# Mutating a nanobody against a sensor histidine kinase

The target was a sensor histidine kinase from Selenomonadaceae, possibly a single domain of it: DEEEVVYRVVQEGITNANRHGHAERQTITITVEQGKIYLLLYDDGEGAPVDAHGRVKEGFGLKHMKVRVGLLHGSVDYESGQAIGTRGFSLNVIIPERKDAEDFERKDR

The starting nanobody, numbered sequentially along its chain, was: DVQLVESGGGLVQPGGSLRLSCAASESILGFYIVAWYRQGPGEQRELVAVIYPDDTIEYADSVKGRFTISRDNAKNMVYLLMSNLRPEDTAVYYCNRGYNGPWGQGTQVTVSS

All structures and outcomes here were computed rather than measured, with each effect on binding judged from a predicted interface.

Mutant 1. Put simply, glycine in place of Ile33 in CDR1 was predicted to make the binder hold the target less tightly. The isoleucine had packed against the target's Tyr42 and Gly88, while its backbone hydrogen-bonded to Glu79. The mutant had no reliable pose, perhaps because glycine removes that packing and loosens the backbone. The starting sequence remained the working design.

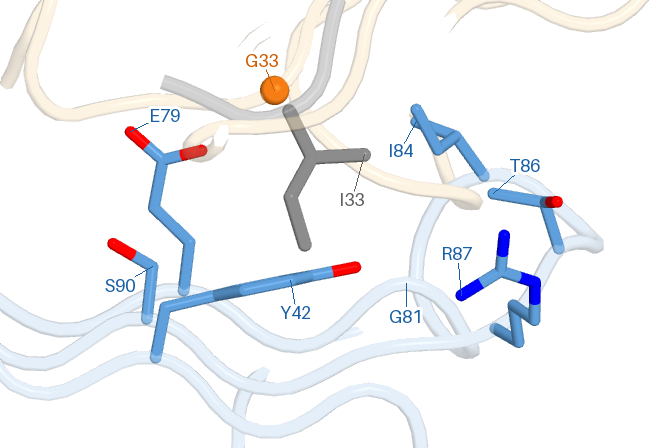
Glycine in place of Ile33, overlaid on the earlier pose near the target's Tyr42 and Glu79, with the old side chain gray, the new one orange and target residues blue. Each close-up shows one of several predicted models, with close polar atoms joined by dashes; the description keeps to bonds found in a majority of the models.

Mutant 2. Lysine in place of Ile28 in CDR1 probably improved binding, according to the prediction. The isoleucine had made no lasting contact, whereas lysine formed a salt bridge with the target's Glu33 and packed on its Tyr38, which the binder's Phe31 now touched too. A long, positively charged side chain seems well suited to this pairing of acid and aromatic ring. Although CDR3 lost some contacts, this became the working design.

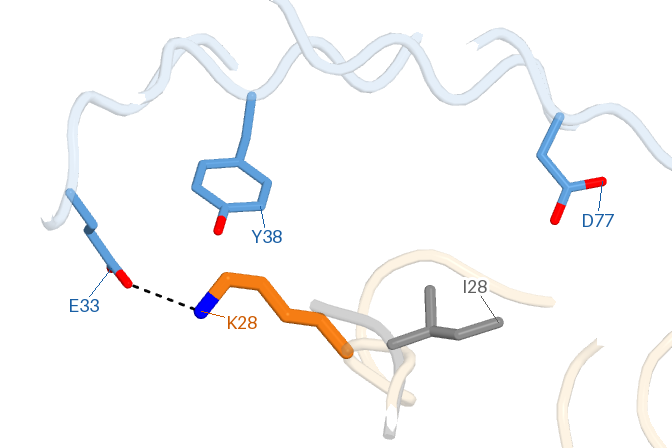
Lysine in place of Ile28, with the target's Glu33 and Tyr38.

Mutant 3. Against the target, the mutant with asparagine in place of Ile33 and phenylalanine in place of Tyr52 was predicted to perform worse than the working design. The polar asparagine only grazed the target's Tyr42 and Ser90. In CDR2, phenylalanine still packed on the target's Tyr42 and Thr86, but lacked the hydroxyl for a hydrogen bond to Thr86 and lost contact with Arg87. Either mutation could have been responsible, and neither was kept.

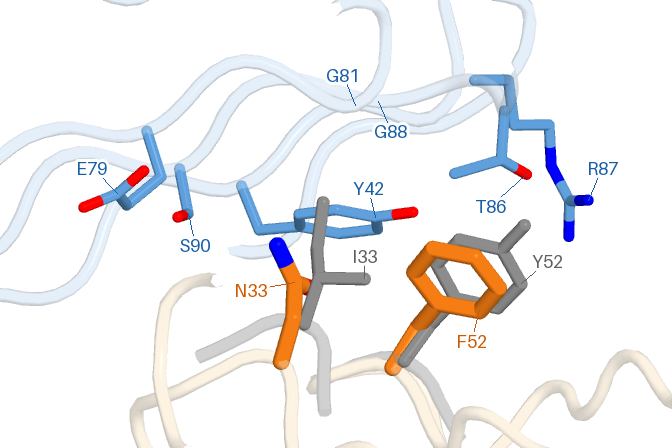
Asparagine in place of Ile33 and phenylalanine in place of Tyr52, with the target's Tyr42, Thr86 and Arg87.

Mutant 4. Proline in place of Lys28 was expected to loosen the binder's hold. Proline still packed on the target's Tyr38 but could not form the salt bridge with Glu33. This suggested that the charge supplied much of the lysine's benefit, and lysine stayed.

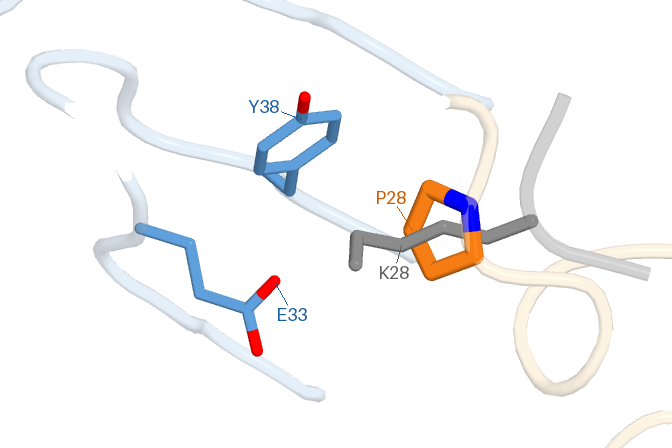
Proline in place of Lys28, with the target's Glu33 and Tyr38.

Mutant 5. Lysine in place of Glu58, together with arginine in place of Tyr99, probably impaired binding in the model. In CDR2, the glutamate's salt bridge to the target's Arg87 gave way to a glancing contact between like charges. In CDR3, the arginine lay against the target's Arg55, where tyrosine had packed on Gly54 and Ala83. This mutant alone could not apportion the blame, and the pair was dropped.

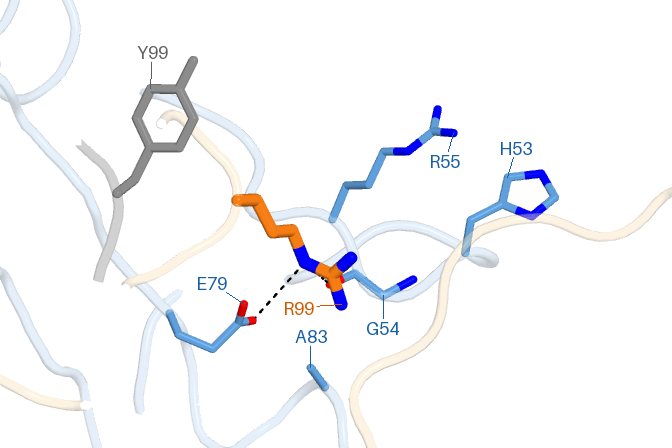
Arginine in place of Tyr99, with the old binder overlaid on the new pose near the target's Gly54, Arg55 and Ala83.

Mutant 6. The mutant with phenylalanine in place of Pro53 was predicted to perform far worse than the working design. This CDR2 proline had packed on the target's Tyr42, and without it no dependable pose emerged. The larger ring may not have fitted, or the loop may have needed proline's rigidity. Proline was retained.

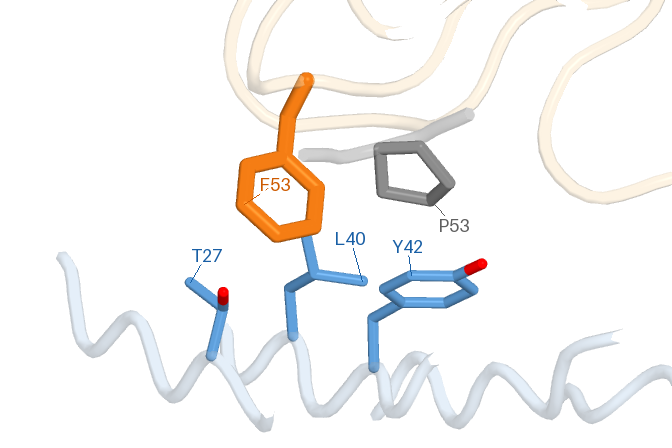
Phenylalanine in place of Pro53, with the target's Thr27, Leu40 and Tyr42.

Mutant 7. Put simply, leucine in place of Asp54 made the binder stick much less tightly in the prediction. The aspartate, in CDR2, had formed a salt bridge with the target's Arg25 and packed on Tyr42. Leucine gave up both for a contact with the target's Thr27, so a hydrophobic side chain appeared a poor exchange here. It was discarded.

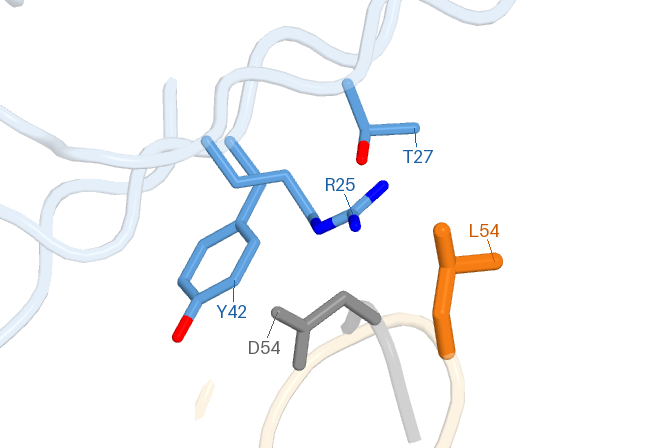
Leucine in place of Asp54, with the target's Arg25, Thr27 and Tyr42.

Mutant 8. Asparagine in place of Tyr32, with tyrosine in place of Gly98, probably impaired binding severely, as modelled. The binder's Tyr32 had hydrogen-bonded to the target's Asp77 and packed on Glu79 and Asn92, while the backbone of Gly98 had bonded to Glu79. No trustworthy pose remained. Losing a ring in CDR1 or crowding one into CDR3 might each explain that, and neither mutation went forward.

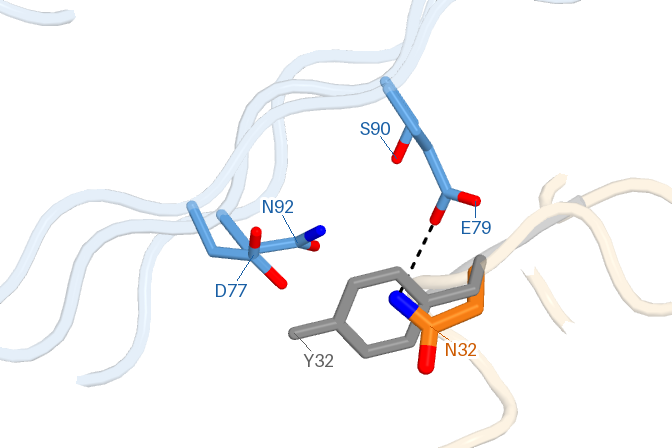
Asparagine in place of Tyr32, with the target's Asp77, Glu79 and Asn92.

Mutant 9. Against the target, the mutant with arginine in place of Tyr99, this time alone, was predicted to perform better than the working design. The tyrosine's packing on the target's Gly54 and Ala83 gave way to salt bridges with Asp77 and Glu79, two acids on the same strand. These apparently outweighed the contacts that the binder's Tyr32 and Ile33 lost there. This became the working design, and it pointed to Lys58 as the liability in mutant 5.

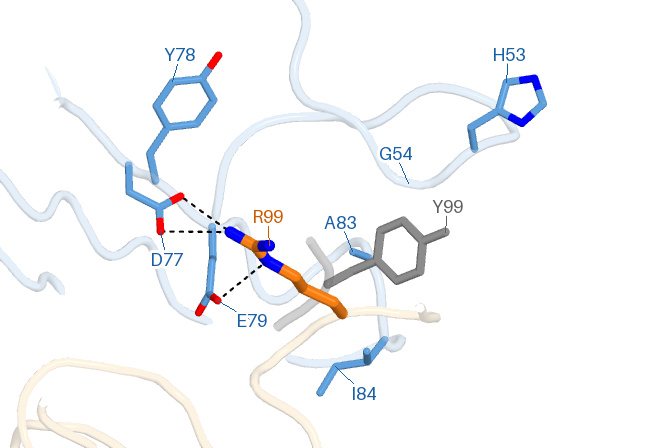
Arginine in place of Tyr99, with the target's Gly54, Asp77, Glu79 and Ala83.

Mutant 10. Isoleucine in place of Gly30 in CDR1 was expected to make the binder stick less tightly. Glycine had only brushed the target's Leu40, and isoleucine found no stable partner. The binder's Lys28 also lost its packing on the target's Tyr38, and Arg99 its packing on Glu79. A branched residue may have disturbed the loop's shape, so the effect was perhaps indirect. Glycine stayed.

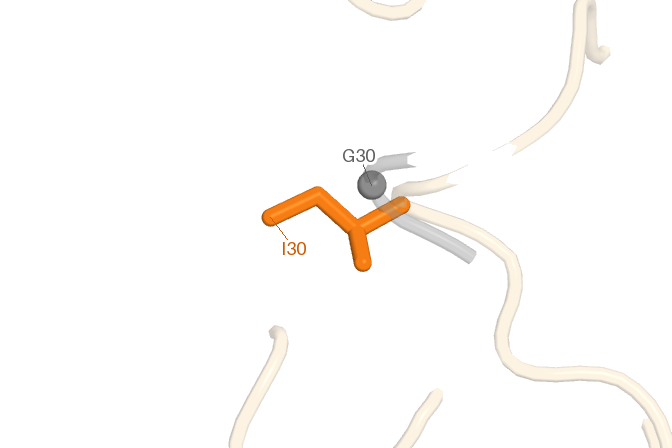
Isoleucine in place of Gly30, with no target residue near enough to be drawn.

Mutant 11. Aspartate in place of Tyr32 probably impaired binding greatly, by the model's account. The tyrosine had packed on the target's Asn92, whereas aspartate put a negative charge close to Glu79. The binder's neighbouring Phe31 also lost contacts with the target's Tyr38 and Asn92. Charge repulsion and the missing ring may both have contributed, and the mutation was dropped.

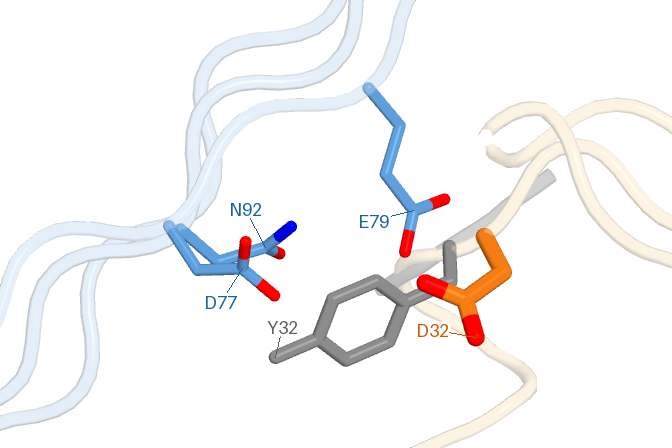
Aspartate in place of Tyr32, with the target's Asp77, Glu79 and Asn92.

Mutant 12. The mutant with leucine in place of Ile33 and tyrosine in place of Asp54 was predicted to perform far worse than the working design. Both old residues had packed on the target's Tyr42, and both replacements left it as the binder took a different pose. Leucine met the target's Glu79 and Ser90, while tyrosine packed on Thr27 and hydrogen-bonded to Thr29. Removing the aspartate from beside the target's like-charged Asp44 evidently did not compensate. Neither mutation could be singled out, and neither was kept.

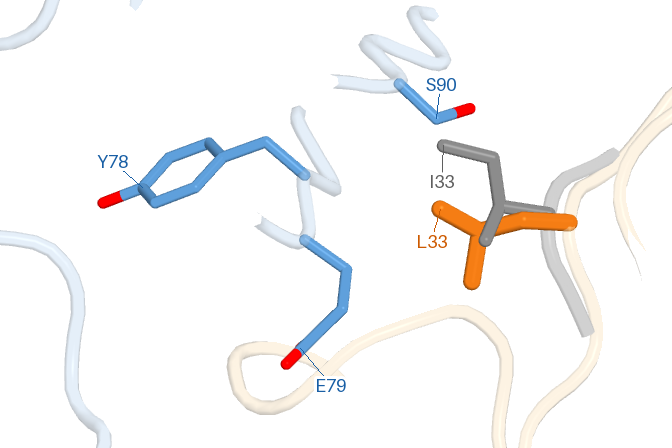
Leucine in place of Ile33, with the old binder overlaid on the new pose near the target's Glu79 and Ser90.

Mutant 13. Put simply, valine in place of Ile33 weakened the predicted grip. One carbon shorter, valine packed on the target's Thr86 instead of Tyr42. Despite gains elsewhere, the binder's Tyr52, Thr56 and Glu58 lost hydrogen bonds to the target loop carrying Thr86 and Arg87. Isoleucine, which stayed, may have helped seat CDR2 against that loop.

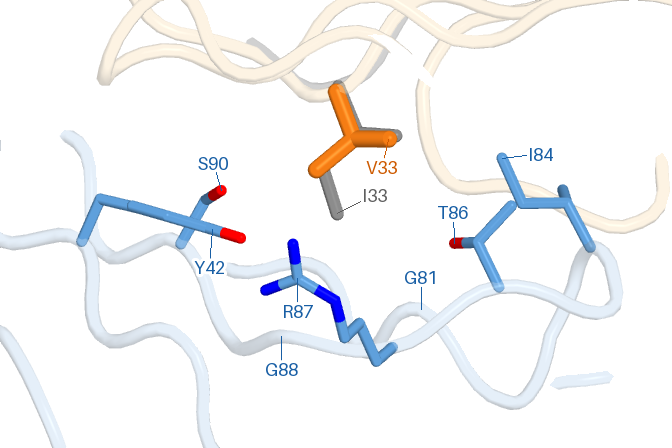
Valine in place of Ile33, with the target's Tyr42, Thr86 and Arg87.

Mutant 14. Arginine in place of Gly98 probably impaired binding in the computed complex. Glycine had only skimmed the target, and arginine formed salt bridges with its Asp77 and Glu79. However, the binder's Arg97 and Arg99 both lost their bridges to Glu79. The added arginine seemed to compete for acids that already had partners, and it was not adopted.

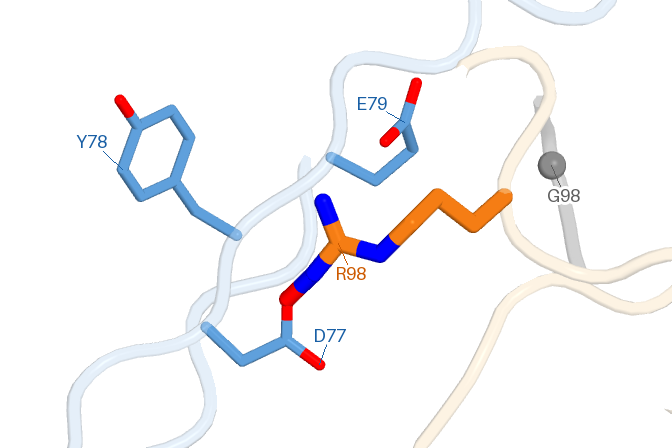
Arginine in place of Gly98, with the old binder overlaid on the new pose near the target's Asp77 and Glu79.

Mutant 15. Against the target, the mutant with arginine in place of Glu58 was predicted to perform far worse than the working design. Glutamate had hydrogen-bonded to the target's Thr86 and formed a salt bridge with Arg87, but arginine bonded only to the Arg87 backbone. The pose shifted, and the binder's Lys28 lost its bridge to the target's Glu33. As in mutant 5, a positive charge seemed misplaced here, and glutamate stayed.

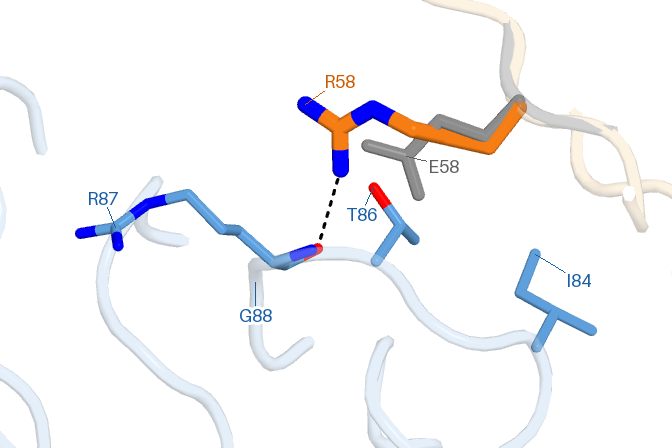
Arginine in place of Glu58, with the old binder overlaid on the new pose near the target's Thr86 and Arg87.

Mutant 16. Alanine in place of Ile33 was expected to make the binder hold on much less tightly. Its methyl group no longer reached the target's Tyr42 and only grazed Ser90, and the binder's Glu58 lost its hydrogen bond to the target's Thr86. The replacements tried here suggested a need for isoleucine's particular shape, although the penalty did not simply track size. Isoleucine was retained.

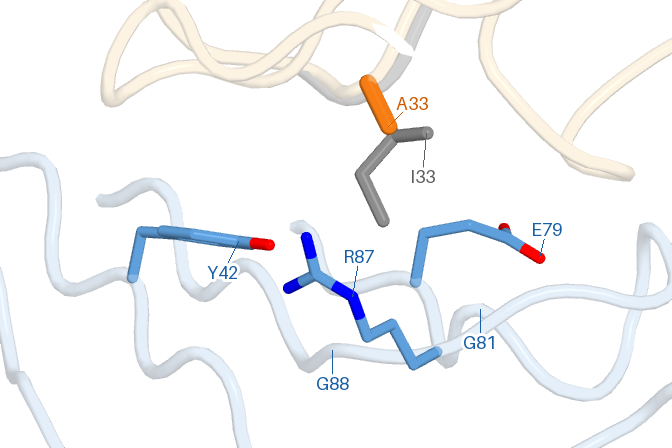
Alanine in place of Ile33, with the target's Tyr42, Glu79 and Gly88.

Mutant 17. Lysine in place of Arg97, with tryptophan in place of Asn100, probably improved binding, on the prediction. In CDR3, lysine kept the arginine's salt bridge to the target's Asp77 but let go of Glu79. Tryptophan packed its broad ring on the target's helical Ile84, which asparagine had hardly touched. The binder's Tyr32 regained its contacts with the target's Asp77 and Glu79, and Ile33 its backbone bond to Glu79. Hydrophobic packing and less crowding around the acids may both have helped, but the mutations were not tested separately. The pair entered the working design.

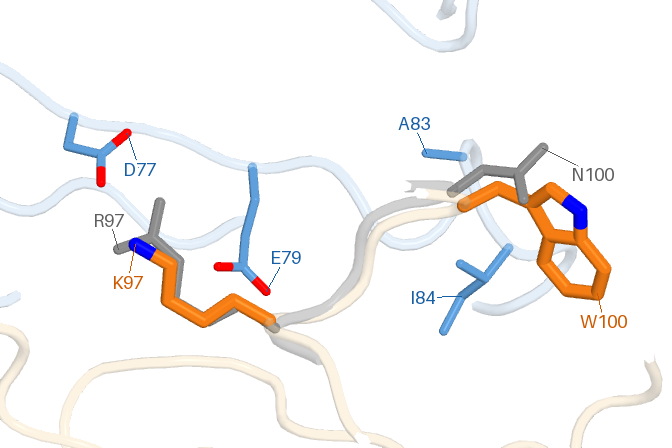
Lysine in place of Arg97 and tryptophan in place of Asn100, with the target's Asp77, Glu79 and Ile84.

Mutant 18. The mutant with lysine in place of Tyr32 and glutamate in place of Trp100 was predicted to perform far worse than the working design. Lysine traded the tyrosine's hydrogen bond and packing for salt bridges with the target's Asp77 and Glu79, while the binder's Lys97 lost its own bridge to Asp77. Glutamate contacted the target's His53, leaving behind the tryptophan's packing on Ile84. Competition among charges or lost aromatic packing could explain the result, and both mutations were dropped.

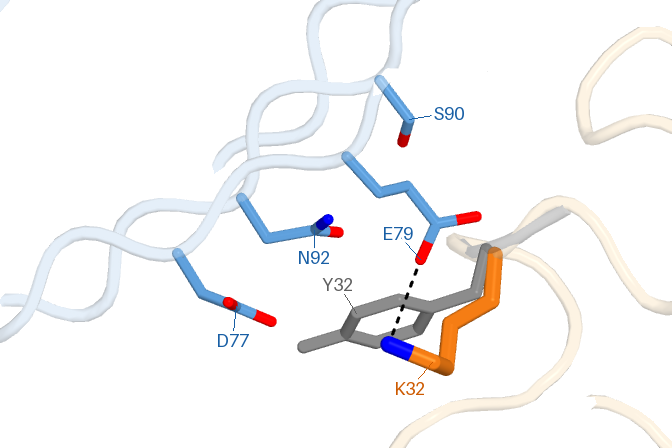
Lysine in place of Tyr32, with the target's Asp77, Glu79 and Asn92.

The best design overall was mutant 17, which carried Lys28, Lys97, Arg99 and Trp100. It was predicted to bind far better than the starting nanobody, with a confidently modelled interface. Its sequence was: DVQLVESGGGLVQPGGSLRLSCAASESKLGFYIVAWYRQGPGEQRELVAVIYPDDTIEYADSVKGRFTISRDNAKNMVYLLMSNLRPEDTAVYYCNKGRWGPWGQGTQVTVSS

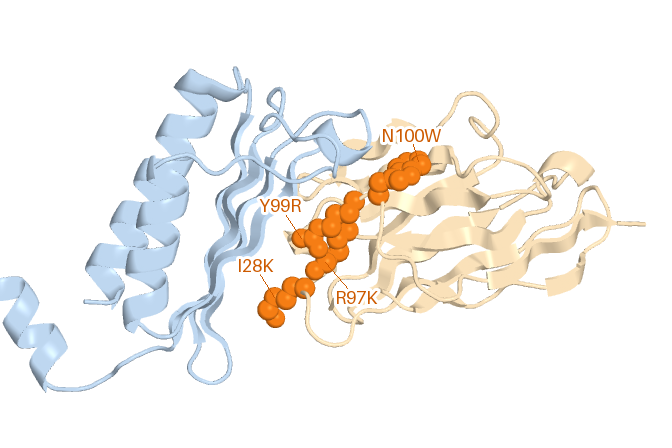
The whole final complex, with the target pale blue, the binder pale orange and the side chains that differ from the start shown as orange spheres.

The predictions favored a binder that covered the target's strands with aromatic and hydrophobic side chains. The binder's Phe31 lay across the target's Tyr38, Leu40 and Asn92, and its Tyr32 combined packing with a hydrogen bond to Asp77. Its Ile33, Tyr52, Pro53 and Asp54 gathered around the target's Tyr42, while its Trp100 and framework Tyr37 covered the target's Ile84.

They also favored charges with specific partners: a lysine at binder position 28 for the target's Glu33, basic residues at 97 and 99 for the acidic patch around Asp77, and a glutamate at 58 for Thr86 and Arg87. They disfavored a positive charge at 58, further basic residues crowding the acidic patch, and an acid at 32. Bulky replacements for the binder's Gly30, Pro53, Asp54 or Gly98 also fared poorly, as did every mutant that gave up Tyr32 or Ile33.